Minibinder variants against a thioesterase domain-containing protein

The starting design was an 80-residue minibinder, modelled with a helix and a small sheet lying against a thioesterase domain-containing protein from Pseudomonadota. All structures and binding changes described here were computed from predicted interfaces, not measured.

Target sequence, possibly one domain of the protein: MVYHASYVRFLERARTEWLRAMGIGQQGLRESEDLVLVVRAMQLDFHQPARLDDELLASVVVTERRHASLLIGQVITRGDQVLVRATVRVACLVASSFRPRALPEWLAVDST

Starting design: QNDEPKRIAYVKELEELSKNDGDPVVFKRIRVLYRKLAKLVRKNNVYIPFRFGGLRFALRLIDGRLVFEVVPKEEDLDNQ

Computed backbone of the complex, before any changes:
Amino acid sequence: MVYHASYVRFLERARTEWLRAMGIGQQGLRESEDLVLVVRAMQLDFHQPARLDDELLASVVVTERRHASLLIGQVITRGDQVLVRATVRVACLVASSFRPRALPEWLAVDST
Amino acid sequence: QNDEPKRIAYVKELEELSKNDGDPVVFKRIRVLYRKLAKLVRKNNVYIPFRFGGLRFALRLIDGRLVFEVVPKEEDLDNQ
């Protein structure tokens, strides 16, 4: 049986790989842009349990782009079955002060 | 008119660049390629699978939105 915390880690990994595939490295953003992306809120709906050996797919879609945040929908599936649905708000902050800042124009612009 | 050669070339280059994704110059090129693939997905309403950093990914449209799919590593599900 997969623990609920494991789903959170799985969803986070999918978001990290999404950013990497878009050419967005967290360390590079921090160092060159003084920018960090952080999860501000997360809501999960658990529909069906997964087993440890299940082959799972995680999806990432931007459902809303605000001035200083993204709303991200995620689904974990096994084949055609939805196991977990998630809504995640990711805030764009100044890394050095942790204050909100505008999303760069180039970040996730093609995702909506 | 035929975007298949472009798609194949972008996917191939993206996979090669993922082997060196710590370089700022490489990150900028990855960003360009991702945008080109996203444009092809929107233009042609197609499913584009690709490999990046040893993982399998895909881009597609679902209900007019660009959806990114990945099979994350199994270790992310394990307790400890």
């Amino acid at each position: 049986m997969v623990y609920h915390a494991s789903y959170v880690r799985f969803l986070e990994r999918a978001r990290t790989e999404w950013l990497r595939a878009m050419g967005i490295g967290q360390q590079g953003l921090r160092e060159s842009e003084d920018l960090v992306l952080v999860v501000r809120a997360m809501q999960l709906d658990f529909h069906q349990p997964a087993r440890l050996d299940d082959e799972l797919l995680a999806s990432v879609v931007v459902t809303e782009r605000r001035h200083a945040s993204l709303l991200i929908g995620q689904v974990i599936t096994r084949g055609d079955q939805v196991l977990v649905r998630a809504t995640v708000r990711v805030a764009c902050l100044v890394a050095s002060s942790f204050r909100p800042r505008a999303l760069p124009e180039w970040l996730a612009v093609d995702s909506t | 008119q035929n975007d298949e050669p472009k798609r194949i070339a972008y996917v191939k280059e993206l996979e090669e660049l993922s082997k060196n994704d710590g370089d700022p110059v490489v990150f900028k090129r990855i960003r360009v390629l991702y945008r080109k693939l996203a444009k092809l997905v929107r233009k042609n309403n197609v499913y584009i699978p690709f490999r990046f950093g040893g993982l399998r990914f895909a881009l597609r449209l679902i209900d007019g939105r660009l959806v990114f799919e990945v099979v994350p590593k199994e270790e992310d599900l394990d307790n400890q």

The binder's third strand paired with a target strand, with backbone hydrogen bonds from Phe68 to target Val60 and from Val70 to target Ala58. Binder residues Phe50, Phe52, Leu55, Phe57 and Phe68 covered a target helix around Glu17 and Ala21. From the binder's second helix, Phe27, Ile30, Arg31 and Tyr34 met the end of that target helix and the loop after it. At the other side of the site, binder Pro72, Lys73, Asp76 and Leu77 gathered around target Phe10 and Arg13.

Each candidate was made from, and compared with, the best design so far, called the reference. The starting design was the first reference.

1. Phe50 to Ser was predicted to bind far worse. In the reference, this ring on the binder's first strand rested against target Ala21. With serine, the binder could not be placed reliably on the target, so there were no new contacts to inspect. A small polar side chain probably left a gap in the nonpolar cover over the target helix, and may also have loosened the binder's own fold.

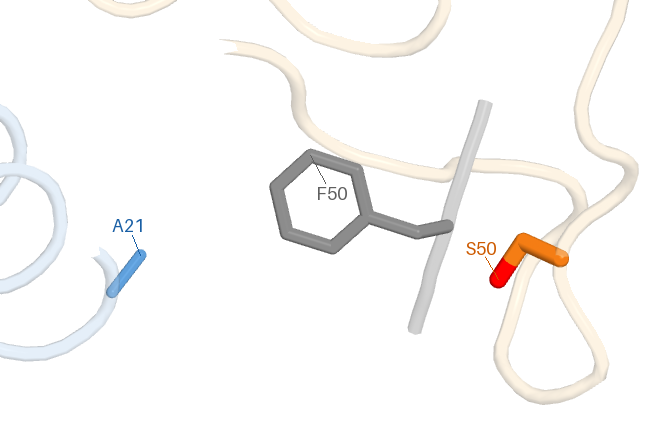
Phe50 to Ser laid onto the reference pose near target Ala21, with the old side chain gray, the new one orange and the target blue. Here and below, any dashes link polar atoms that lie close in one sampled model; some don't hold up in repeat predictions, and the text doesn't count them.

2. Lys73 to Arg left predicted binding about the same. Lys73, in the loop after the binder's third strand, lay against target Arg13, bringing positive charges close together. Arginine no longer packed there but remained near the same charge. The likely repulsion was therefore unrelieved, and the reference kept its lysine.

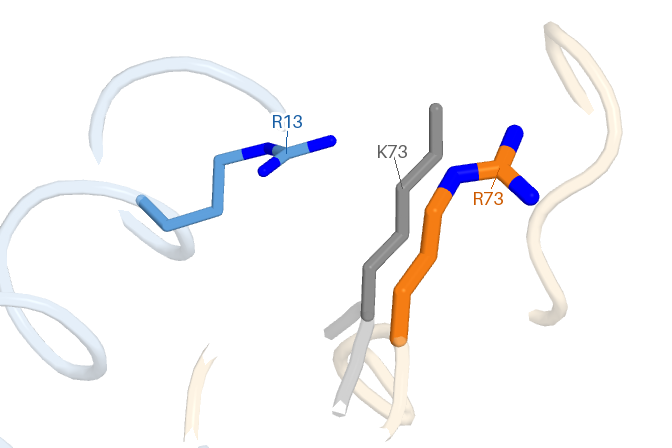
Lys73 to Arg, shown with target Arg13.

3. Phe68 to Ile was expected to reduce affinity greatly. Phe68 sat in the middle of the pairing strand, where its backbone bonded to target Val60 and its ring fitted among target Glu17, Trp18, Ala21 and Val60. The isoleucine candidate gave no trustworthy bound arrangement. Hydrophobicity alone was apparently not enough, perhaps because a shorter, branched side chain could not fill the space occupied by a flat ring.

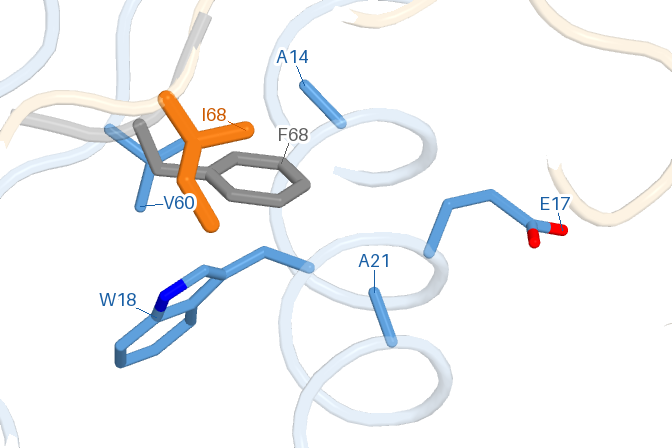
Phe68 to Ile among target Ala14, Glu17, Trp18, Ala21 and Val60.

4. Tyr34 to Asn gave a much poorer predicted binder. The tyrosine reached from the binder's second helix to target Ala21 and Met22, and without it the position of the binder became uncertain. Asparagine, being short and polar, was probably unable to cover this nonpolar end of the target helix.

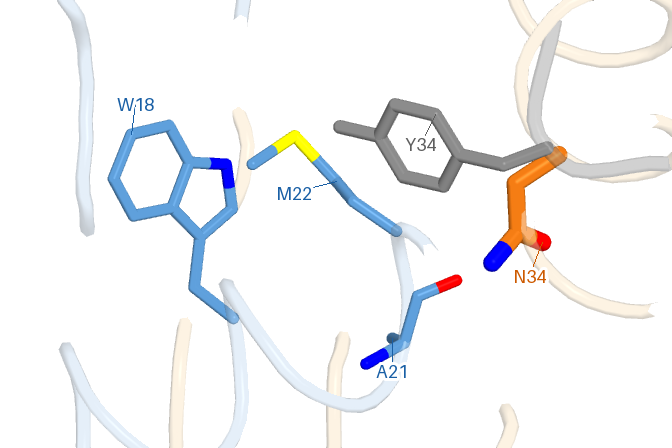
Tyr34 to Asn laid onto the reference pose, with target Trp18, Ala21 and Met22.

5. Glu69 to Val was predicted to be harmful. Both side chains, on the binder's third strand, lay against target Leu57, so the contacts did not explain the loss. Valine generally suits both a strand and a leucine neighbour, which suggested that the glutamate offered something else, possibly its reach or its negative charge.

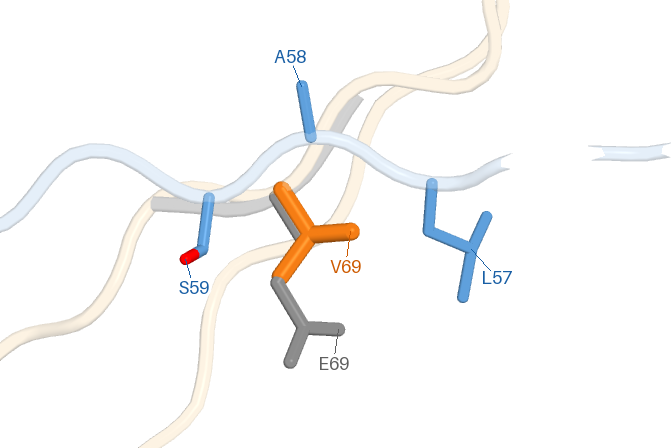
Glu69 to Val beside target Leu57, Ala58 and Ser59.

6. With Arg31 to Lys, the candidate was expected to be a weaker binder. From the second helix, Arg31 donated a hydrogen bond to the backbone of target Gly23 and leaned on target Trp106. Lysine merely touched Gly23. Contacts from binder Phe27 to target Gly25 and from binder Phe50 to target Ala21 also disappeared. Since the charge was unchanged, arginine's length and hydrogen-bonding guanidinium group seemed to be what mattered.

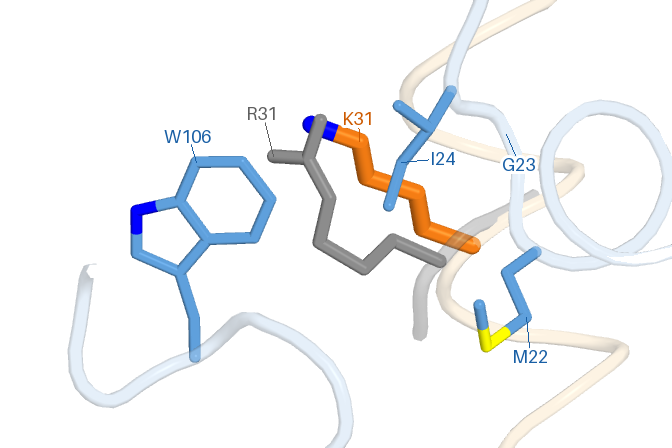
Arg31 to Lys with target Met22, Gly23, Ile24 and Trp106.

7. Glu69 to Pro was predicted to bind much worse. The glutamate had rested on target Leu57, between the binder residues whose backbones bonded to the target strand. No dependable complex was obtained with proline. Because proline lacks an amide hydrogen and restricts the backbone, it plausibly distorted the pairing strand as well as removing whatever the glutamate contributed.

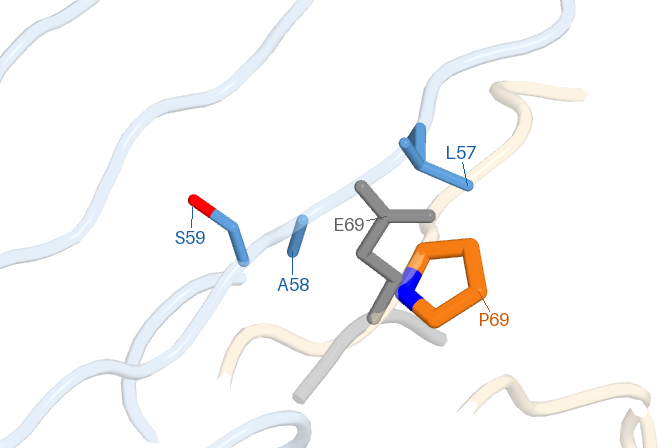
Glu69 to Pro laid onto the reference pose, with target Leu57, Ala58 and Ser59.

8. Leu66 to Tyr was expected to reduce affinity. Leu66, early in the third strand, touched Ser111 in the target's C-terminal tail. Tyrosine met target Asp110 instead, while binder Ile30 gained a contact with target Ala21. The larger, more polar ring may have fitted less comfortably, although the contacts gave no clear cause.

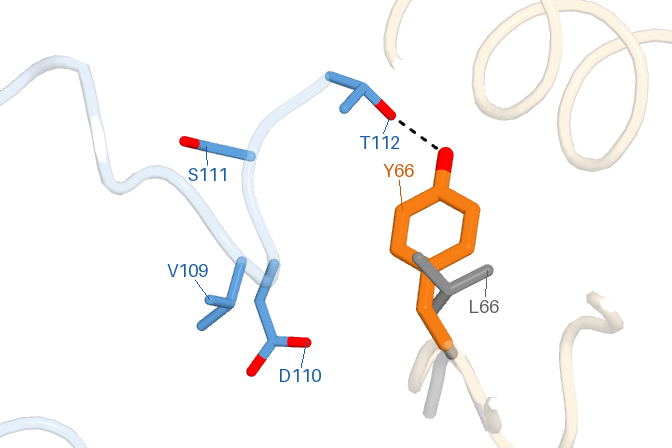
Leu66 to Tyr near target Val109, Asp110, Ser111 and Thr112.

9. Asn79 to Gly was predicted to be harmless, with no clear benefit. Neither residue, in the binder's C-terminal loop, held a lasting contact with the target, which fitted the neutral result. Elsewhere, binder Phe27 lost its contact with target Gly25 at no evident cost. The starting design remained the reference.

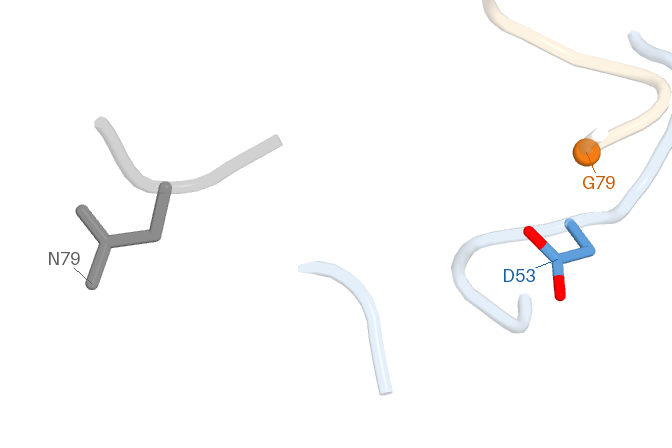
Asn79 to Gly, with the earlier binder laid onto the new pose and target Asp53 drawn.

10. Phe27 to Arg was predicted to bind far better. On the second helix, Phe27 had lain over Gly23 and Gly25 of the target loop, and arginine kept only the Gly23 contact. No new salt bridge or hydrogen bond accounted for the gain. One possibility was that a flexible, charged side chain suited this edge of the interface better than an aromatic ring, particularly on a loop that offered little to bury it. The candidate with Arg27 became the reference.

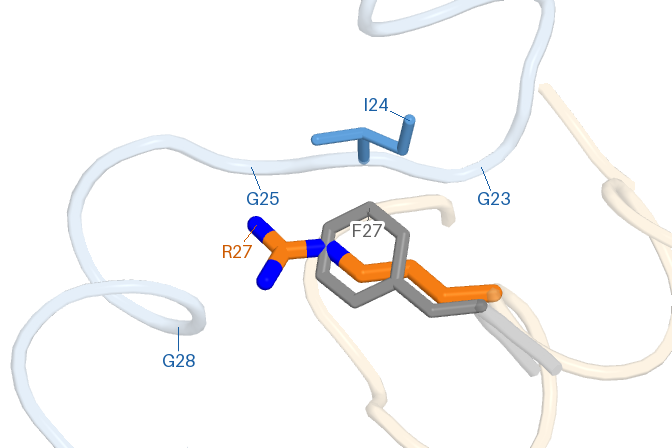
Phe27 to Arg beside target Gly23, Ile24, Gly25 and Gly28.

11. Val67 to Ala was expected to enhance affinity. Valine on the third strand had pressed against target Val61, whereas alanine only grazed target Val60 and Val61. Further along the strand, binder Glu69 picked up a contact with target Ser59. Removing bulk may have let the paired strands settle together, outweighing valine's usual advantage in a sheet. Ala67 was carried forward with Arg27.

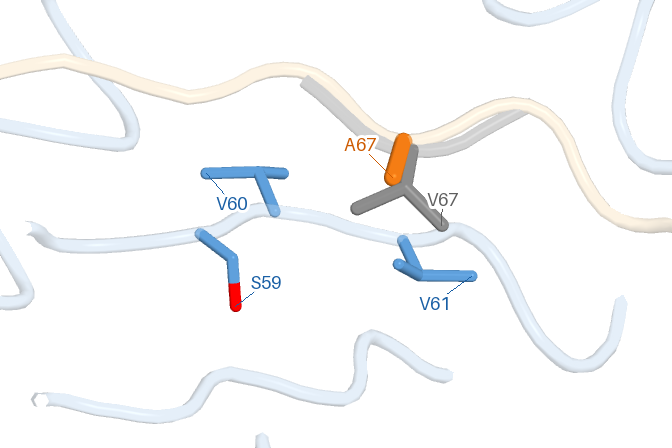
Val67 to Ala opposite target Ser59, Val60 and Val61.

12. Lys73 to Arg, made on the updated reference, gave a poorer predicted binder. Here the lysine only brushed target Asp53, while arginine came close to target Arg13. The replacement thus appeared to introduce a repulsion between like charges. In candidate 2 that pairing was present both before and after, which could explain why the same replacement had been neutral there. Lysine was retained.

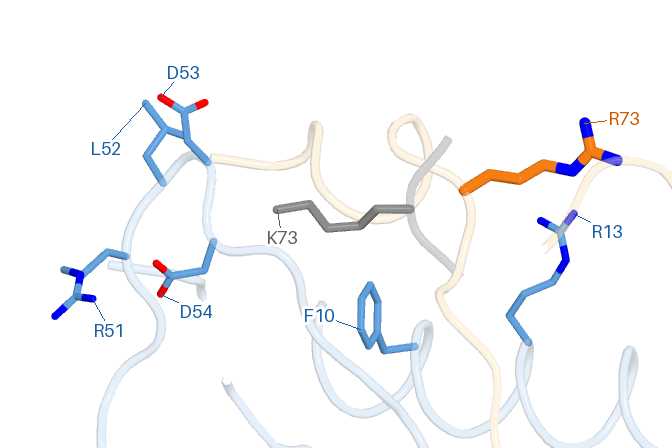
Lys73 to Arg with target Phe10, Arg13, Arg51, Leu52, Asp53 and Asp54.

13. Glu69 to Lys was predicted to be very harmful. Glutamate now spanned target Leu57 and Ser59, and lysine kept only Ser59. A contact gained between binder Arg31 and target Gly23 did not compensate. With neutral valine unfavorable and positive lysine strongly so, a preference for negative charge seemed plausible, though no salt bridge from Glu69 to the target was seen.

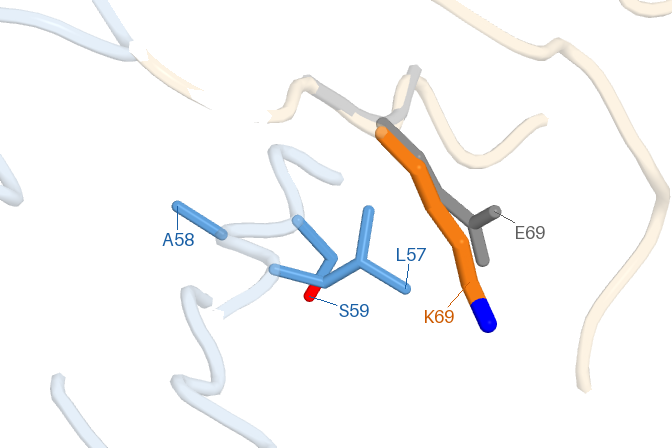
Glu69 to Lys beside target Leu57, Ala58 and Ser59.

14. Tyr34 to Phe was expected to make a weaker binder. Phenylalanine preserved the contacts with target Ala21 and Met22, and binder Phe50 gained one with Ala21, so lost packing was not the evident cause. The result pointed to a role for the tyrosine hydroxyl that the contacts did not reveal. Together with the asparagine candidate, it suggested that both the ring and its polar tip counted, and Tyr34 stayed.

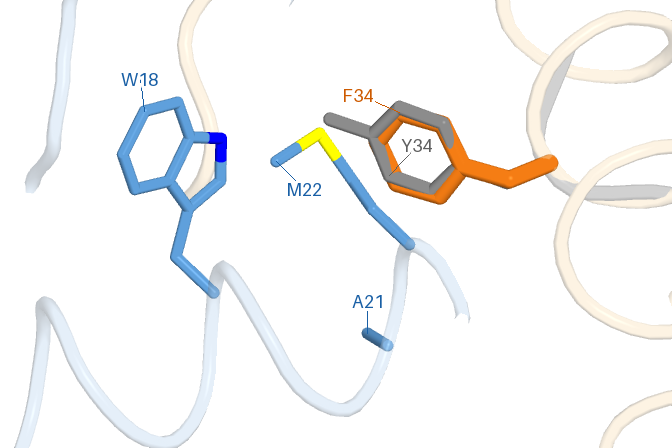
Tyr34 to Phe with target Trp18, Ala21 and Met22.

15. Pro72 to Leu was predicted to be helpful. At the end of the third strand, proline had touched only target Phe10 in the reference. Leucine reached both Phe10 and Arg13 and formed a backbone hydrogen bond with target Leu56. Its amide hydrogen, which proline lacks, probably allowed the strand pairing to extend. Nearby, binder Lys73 came to rest on target Glu55, and the backbones of binder Asp76 and Leu77 gained hydrogen bonds to target Arg13 and Arg9, respectively. This candidate became the reference.

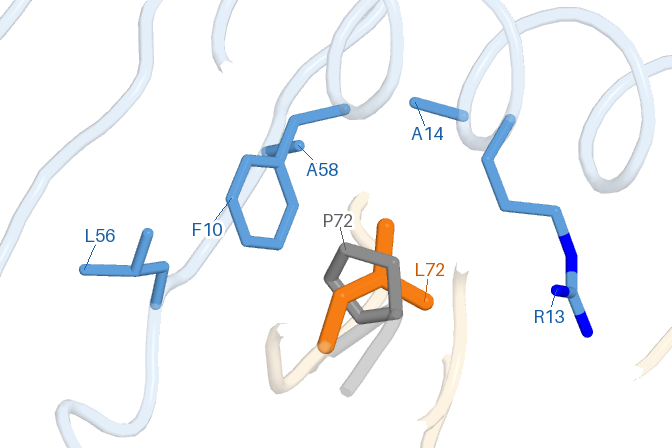
Pro72 to Leu among target Phe10, Arg13, Ala14, Leu56 and Ala58.

16. Lys73 to Arg, now next to Leu72, left expected affinity essentially unchanged. Lysine lay against target Glu55, and arginine kept that contact while adding a salt bridge to it. Surface salt bridges often gain little over interactions with water, which may explain the lack of benefit. The replacement was not carried forward.

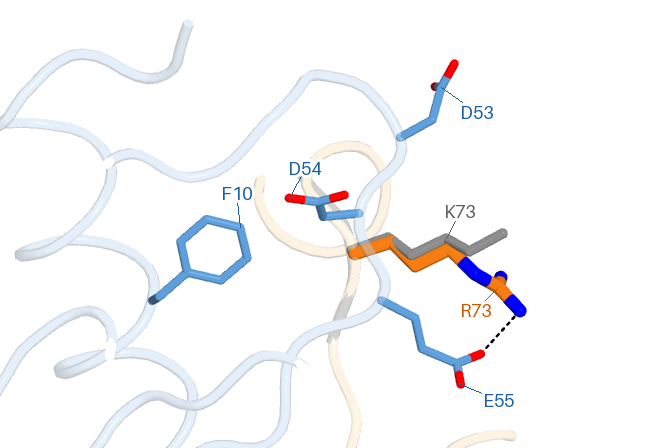
Lys73 to Arg near target Phe10, Asp53, Asp54 and Glu55.

The best design overall was candidate 15, which combined Phe27 to Arg, Val67 to Ala and Pro72 to Leu. It was predicted to bind far better than the starting design, and its interface was modelled with confidence.

Final design: QNDEPKRIAYVKELEELSKNDGDPVVRKRIRVLYRKLAKLVRKNNVYIPFRFGGLRFALRLIDGRLAFEVVLKEEDLDNQ

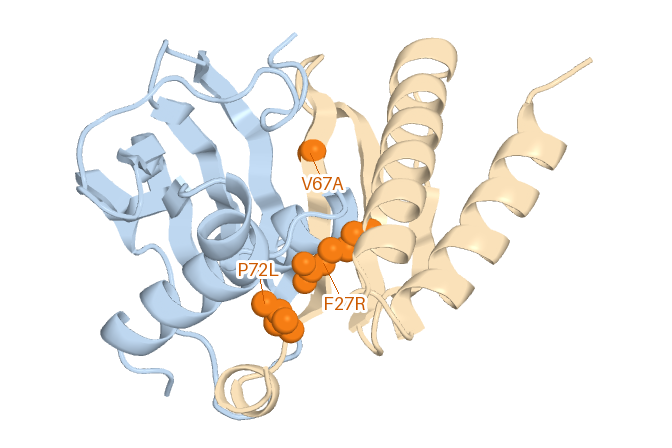
The whole final complex, with the target pale blue, the binder pale orange and the side chains that differ from the start as orange spheres.

Overall, the predictions favored a binder strand paired along target Leu56, Ala58 and Val60, through the backbones of binder Leu72, Val70 and Phe68. On that strand they preferred small alanine to valine at 67, an aromatic ring at 68, glutamate at 69 and leucine at both 66 and 72. Over the target helix around Ala21 and Met22, they favored aromatic side chains, with Phe50 and Tyr34 alongside Phe68, even though Phe50 made no steady target contact in the final model. Beside the target's Gly23 loop, they favored arginine at binder positions 27 and 31, the latter donating a hydrogen bond to the target backbone.

The predictions argued against proline within the pairing strand, smaller side chains at binder positions 34, 50 and 68, valine or lysine at 69, and tyrosine at 66. Even the conservative Arg31 to Lys and Tyr34 to Phe carried a predicted cost. Binder position 79 tolerated glycine, while arginine at 73 never improved on lysine and was disfavored when it brought a new positive charge close to target Arg13.